Substitutions in a nanobody against a bacterial peptidase MA-like protein

The target is a bacterial Peptidase MA-like domain-containing protein.

Target sequence: MEKKYLQFKISKNIDINLFFEYIKQSKNNKETLSKFIDKDNFYIDREQVFYFVNRVYERDSDNIEKNIKKVEDSWNLKQDFFDKEIIRLFKSDAYPQGNINAYPSIWPIYGRSFDKSLITFPYKNGVNEAVFVLSHEILHIIFYDYIFLKYKFSSEKMSSKKVWDFSEVINVIIQNQKEWRKNYILEAKPYFEHQALYNKLLKLWNKNPDIDFLIKNCLF

Starting nanobody, numbered sequentially along the chain: EVQLVESGGGLVQAGGFLRLSCELRGSTHSFGLYAWFRQAPGKEREFVAGMGMFLQKAEFVKGRFTISRDNAKSTVYLQMSSLKPEDTAIYFCARLAIKVTGGKPTPTMYWGRGTQVTVSS

The two are predicted to dock like this:
Amino acid sequence: MEKKYLQFKISKNIDINLFFEYIKQSKNNKETLSKFIDKDNFYIDREQVFYFVNRVYERDSDNIEKNIKKVEDSWNLKQDFFDKEIIRLFKSDAYPQGNINAYPSIWPIYGRSFDKSLITFPYKNGVNEAVFVLSHEILHIIFYDYIFLKYKFSSEKMSSKKVWDFSEVINVIIQNQKEWRKNYILEAKPYFEHQALYNKLLKLWNKNPDIDFLIKNCLF
Amino acid sequence: EVQLVESGGGLVQAGGFLRLSCELRGSTHSFGLYAWFRQAPGKEREFVAGMGMFLQKAEFVKGRFTISRDNAKSTVYLQMSSLKPEDTAIYFCARLAIKVTGGKPTPTMYWGRGTQVTVSS
């Protein structure tokens, strides 16, 4: 294990801010989070969010601390495997190095804000699931590093839906490899709208399990 | 709002060295991929060096130019050594940030205005 690039932290203020960020992302997030606060109230204001978050942190601080410890310990046990796989898959000269924060959250949604260096995981969800999702999100970041540093994709191409959809599907292929399932104890599943792309990429992968082979056949 | 501000360029004799700086302003979050490009008169802009968010460096001026970062200062550097007249160019800093919009990440590229490096014989 070369370097610790995940920093596990607790922050009530981050959790409060995540509510407002999440409801901007989709109507589904807004509906889910509002009902999580109050099943019968469709009008959740800022004061209600503050009150709810404070109440949960007062009530459950010990459980939140236990959860973050378990997730961190599990990640640390699996990091050597993850790093070696990144070196193998992305043909890297060195171990991954970076700095991103991982926060337990009271919200029932796995969150990310990559421009703000953070990923979140619900403190009530399973430890294996949280670690699996952390690996999934870091794989996204590493893929974007790779296509820029090796292929010099333009910012227009990097921003395309095609590249994002490819990134999602390649994660499913990577995370479903035999050794990945053994280490994380979970299976990835493509989104419904990605089924055709998944079938195509899986066929290519079965011929030649090389990320560059997939990129050259599908992103050029 | 978000700005990349290059500095450290200038006139230097062949065989000399310079350190270029690229400061991120207007953002509280410095996470992202950073790269240096250069453009000589009459030529296309070319990649010089890049530093990934998690993957290591890619440096294309072999053995002479090194990219590094100081996250506390929100600053990325290009250390240039053994400079040659052919290194004369405007040097641009670039940042790729992954923003979350509408529930999915969107990479966004930012460019600085550039800093002139002139290497005399």

All structures and binding outcomes here are computed, not measured.

Round 1 makes L96A in the binder's CDR3, where leucine rests against the target's Met158. The variant is predicted to bind more weakly than the starting design, which stays the baseline. Alanine keeps no steady contact, probably because it is too short to reach the methionine.

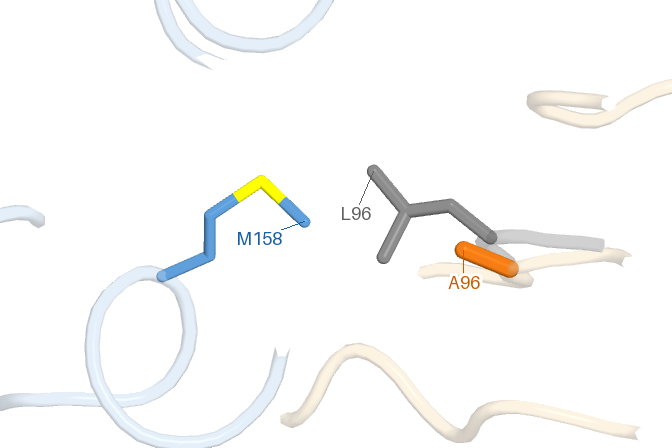
L96A beside target Met158, with the old side chain gray, the new one orange and target residues blue. In every panel, a dashed line is a polar contact in that particular model; the description keeps to bonds found in a majority of the models.

Round 2 tries L33F+M109S. Leu33 in CDR1 touches target Asp145, Phe148 and Leu149, while Met109 in CDR3 touches Phe148 and Ser155. The pair scores below the baseline. Phe33 trades Leu149 for target Tyr144 and Met158, and Ser109 only grazes Ser155. Either the bulkier ring or the lost methionine packing could be responsible.

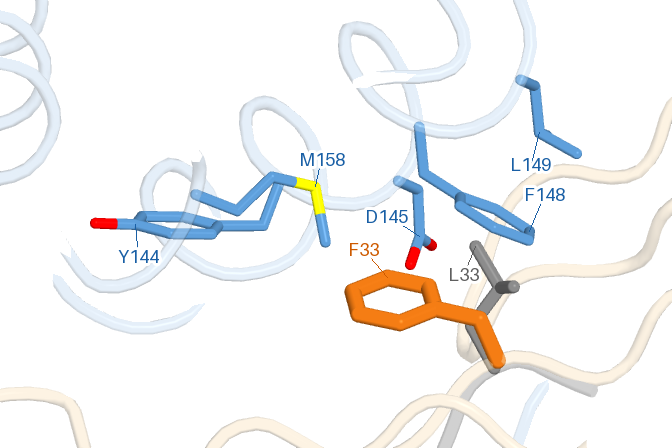
L33F among target Tyr144, Asp145, Phe148, Leu149 and Met158.

Round 3, I98V, shortens a CDR3 residue that lies against target Phe114 and Tyr144 and shares a backbone hydrogen bond with Asp115. This is expected to hurt. Valine keeps the bond and Phe114 but loses Tyr144, suggesting that isoleucine's extra carbon provides useful packing.

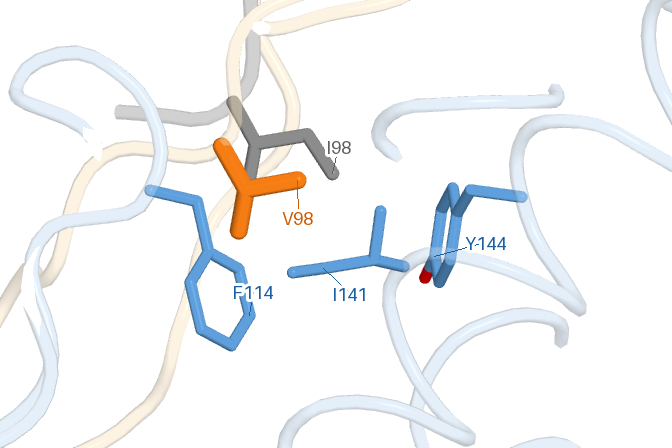
I98V with target Phe114, Ile141 and Tyr144.

Round 4 combines F31K+M109V. Phe31 in CDR1 contacts target Ser117 and Ile141, and the binder's Met109 contacts Phe148 and Ser155. The result is expected to be a much weaker binder. Lys31 touches only target Asn99, and Val109 hardly reaches Ser155. Both sites give up hydrophobic packing, a plausible cost that cannot be divided between them.

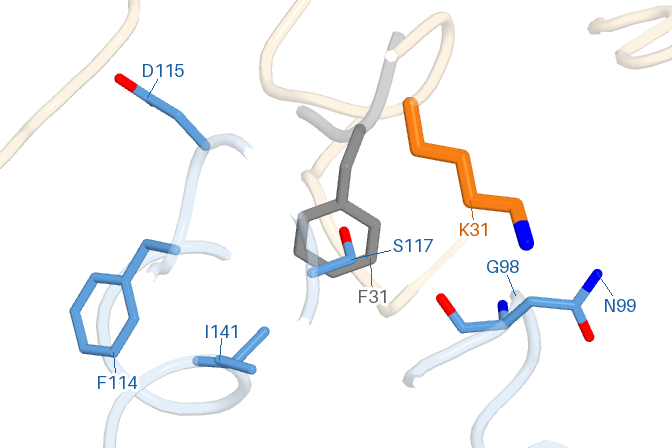
F31K near target Asn99, Ser117 and Ile141.

Round 5 makes L55V in CDR2. The leucine nestles against target Ile142, Asp145 and Tyr146, and its backbone hydrogen-bonds to Asp145. The substitution is predicted to destabilize the complex. Valine finds no lasting contact, and the binder shifts, separating its Phe31 from target Ile141. Apparently the new pose does not make up for the leucine's packing.

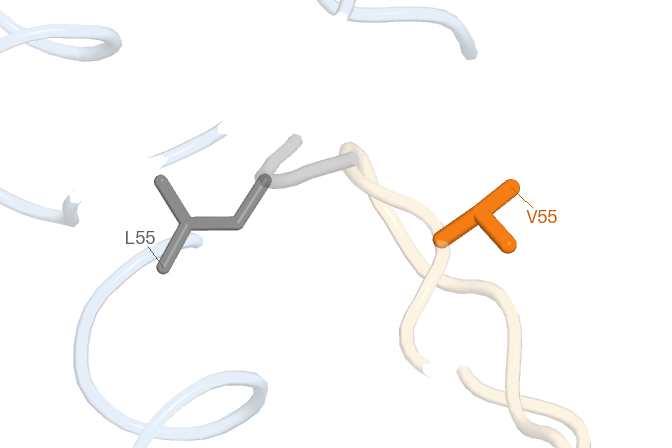
L55V, with the old binder laid onto the new pose.

Round 6 tests F54Y+L55R+L96R. Phe54 in CDR2 occupies a largely hydrophobic pocket of target Tyr5, Gly98, Ile100, Ile138, Ile141 and Ile142, with backbone bonds to Gln97 and Asp145. The two leucines cover the target's Tyr146 patch and Met158, respectively. This combination scores far below the baseline. In a shifted pose, Tyr54 hydrogen-bonds to target Tyr5 and Asp83, Arg55 moves to target Ala94 and Gln97, and Arg96 lies along target Phe148 and Met158. Adding polar groups at three greasy sites probably costs more than the new bonds return.

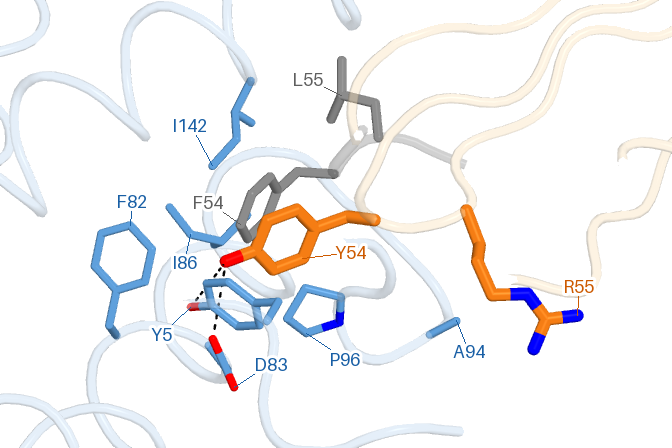
F54Y+L55R near target Tyr5, Asp83, Ala94 and Ile142, with the old binder laid onto the new pose.

Round 7, L55I, swaps the leucine on target Ile142, Asp145 and Tyr146 for its isomer. The variant is predicted to bind more weakly. The binder moves again, and Ile55 merely brushes target Gln97. Hydrophobicity alone seems insufficient to hold this patch, since an equally greasy side chain of different shape leaves it.

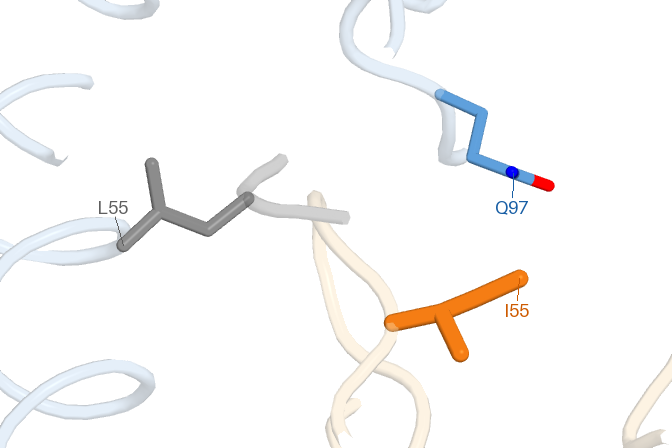
L55I beside target Gln97, with the old binder laid onto the new pose.

Round 8 joins L33F+I98V, changing the leucine on target Asp145, Phe148 and Leu149 and the isoleucine on target Phe114 and Tyr144. Together they are expected to hurt greatly. Phe33 again exchanges Leu149 for target Tyr144 and Met158, while Val98 keeps Tyr144 but loses Phe114 and the backbone bond to target Asp115. The drop exceeds that of I98V alone, suggesting that the larger ring adds its own penalty.

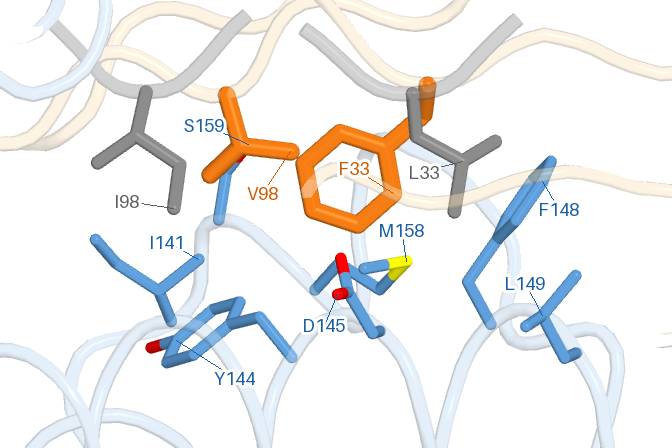
L33F+I98V among target Tyr144, Asp145, Phe148, Leu149 and Met158.

Round 9 makes L96N, replacing the leucine on target Met158 with a polar residue of similar size. It scores below the baseline, which is still the starting design. Asparagine only skims target Phe148, Ser155 and Met158. Read alongside L96A, this implies that the site favors both reach and nonpolar character.

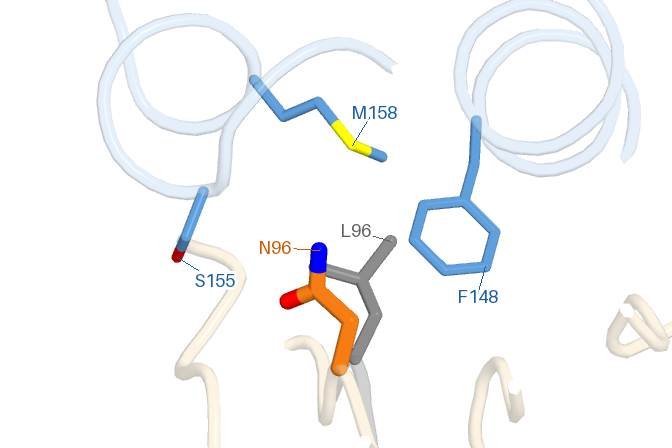
L96N with target Phe148, Ser155 and Met158.

Round 10, A58G, removes a CDR2 methyl group that touches target Leu149. The variant is predicted to bind more tightly and becomes the baseline. Glycine has no steady contact, and the binder also loses the hydrogen bond from its Gln56 to target Gln97 and the contact of its Phe60 with target Lys152. The contacts do not explain the gain, though glycine's backbone freedom might.

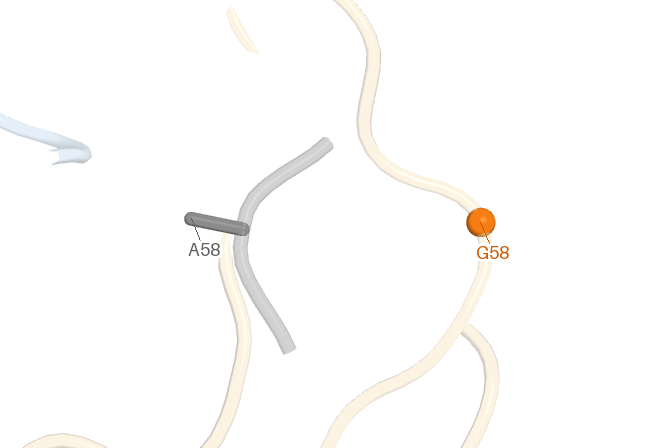
A58G, with the old binder laid onto the new pose.

Round 11 adds M53N+L55K. Met53 in CDR2 touches target Ile141 and Asp145, and the binder's Leu55 still covers Ile142, Asp145 and Tyr146. The pair is predicted to destabilize the complex severely. Asn53 gains a hydrogen bond to Asp145, while Lys55 leaves its patch for a salt bridge with target Asp93. Such polar interactions compete with water and probably cannot repay the lost packing.

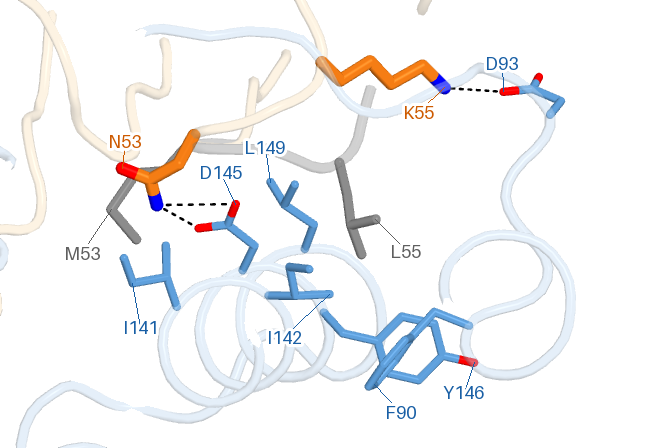
M53N+L55K near target Asp93, Ile141, Ile142, Asp145 and Tyr146.

Round 12 tries F54D+G103R. The binder's Phe54 fills the isoleucine-lined pocket, and its Gly103 in CDR3 makes a backbone hydrogen bond to target Arg112. This is expected to be a far weaker binder. No reliable pose emerges, so new contacts cannot be read. Burying aspartate's charge would be costly, although the arginine may also contribute.

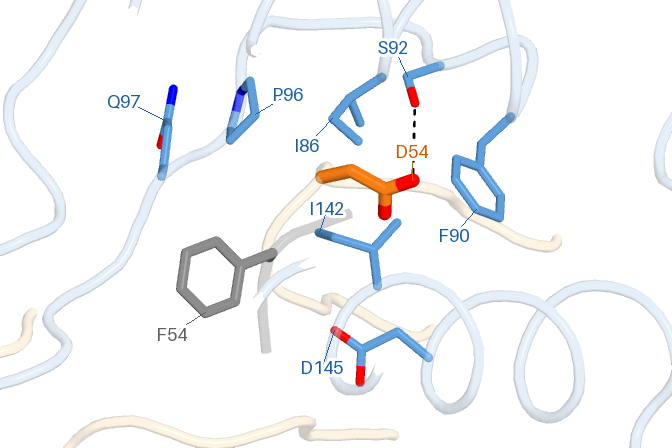
F54D with target Ile86, Phe90, Gln97, Ile142 and Asp145.

Round 13 tests F31Y+V100R+P105V. In this baseline, the binder's Phe31 touches target Asn99, Ser117 and Ile141, while in CDR3 Val100 meets target Arg112 and Pro105 meets target Trp164. The set scores far below the baseline. Tyr31 loses Ile141, and Val105 keeps Trp164. Arg100 forms salt bridges with target Glu137 and Glu168 but sits close to the positive Arg112. Repulsion and lost packing may outweigh the bridges, but no single substitution can be blamed.

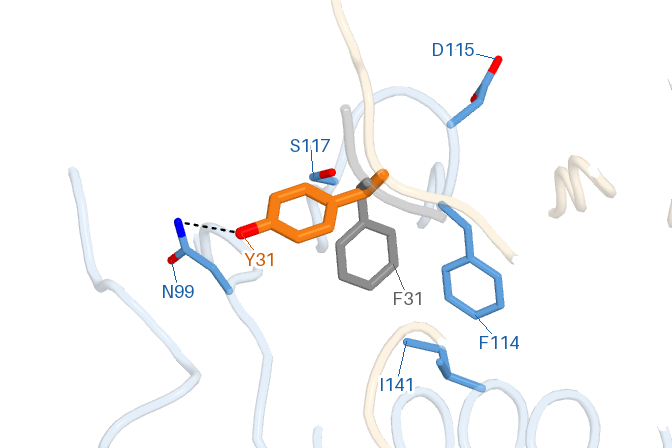
F31Y near target Asn99, Ser117 and Ile141.

Round 14 makes F54I+P107A+M109E. Besides the pocket phenylalanine, this changes CDR3's Pro107, on target Tyr144, Met158 and Ser159, and Met109, on target Phe148. The combination is predicted to stabilize the complex and joins A58G in the baseline. Ile54 stays in the pocket with both backbone bonds intact, Ala107 retains a backbone bond to Ser159, and Glu109 hydrogen-bonds to target Ser155. Keeping the pocket nonpolar while adding a bond elsewhere may explain the gain, which belongs to the set as a whole.

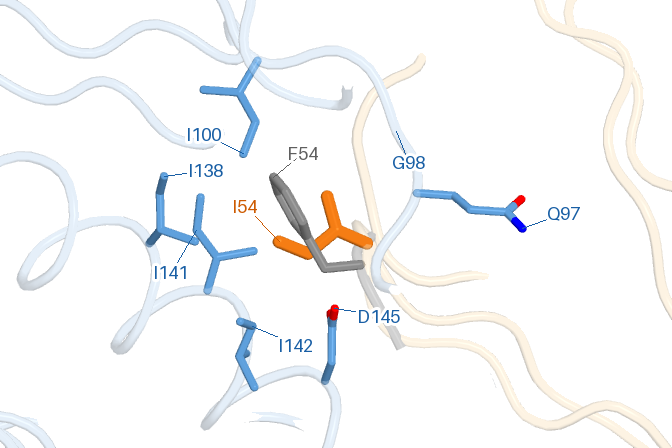
F54I among target Gln97, Ile100, Ile138, Ile141, Ile142 and Asp145.

Round 15 introduces L55T+Q56I in CDR2. Leu55 lies on target Ile142, Asp145 and Tyr146, whereas its neighbor Gln56 only brushes target Ser92, Asp93, Ala94 and Gln97. The pair is expected to help and is kept. The pose shifts, with the Thr55 backbone bonding to Ser92 and Asp93 and Ile56 settling on target Tyr146, Leu149 and Lys150. The binder's Met53 now fills the pocket, and its Ile54 takes over the old leucine's contacts. This rearrangement may be why losing Leu55 is tolerated here, though neither substitution is tested alone.

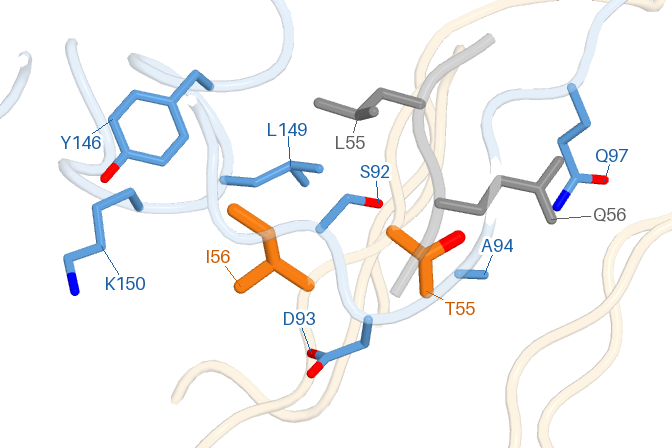
L55T+Q56I near target Ser92, Asp93, Tyr146, Leu149 and Lys150, with the old binder laid onto the new pose.

The best design overall carries F54I+L55T+Q56I+A58G+P107A+M109E. It is predicted to bind much more tightly than the starting nanobody, with a confidently modelled interface.

Final sequence: EVQLVESGGGLVQAGGFLRLSCELRGSTHSFGLYAWFRQAPGKEREFVAGMGMITIKGEFVKGRFTISRDNAKSTVYLQMSSLKPEDTAIYFCARLAIKVTGGKPTATEYWGRGTQVTVSS

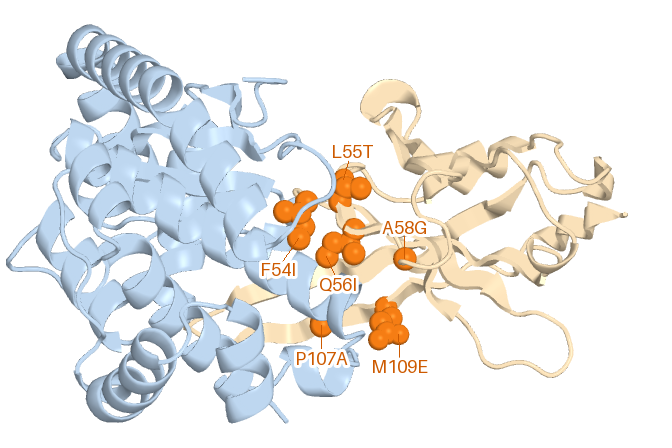
The final complex, with the target pale blue, the binder pale orange and side chains that differ from the start as orange spheres.

The predictions favor a binder whose CDR2 puts nonpolar side chains in the target's isoleucine-lined pocket and across Tyr146 and Leu149. Binder Met53, Ile54 and Ile56 do this, while the loop's backbone bonds to target Ser92, Asp93, Gln97 and Asp145. Position 55 prefers leucine unless its neighbors cover the same patch, and position 58 prefers glycine to alanine.

Elsewhere, the predictions favor the binder's Leu33 on target Phe148 and Leu149, Leu96 on target Met158, and Ile98 on target Tyr144 with its backbone bonded to Asp115. Binder Ala107 and Glu109 fit near target Ser155, and Phe31 is worth keeping, though that evidence comes only from combined substitutions. The predictions argue against shortening binder residues 96 or 98, enlarging 33, or exchanging hydrophobic packing for charge at 31, 54, 55 or 96, even when a new salt bridge appears.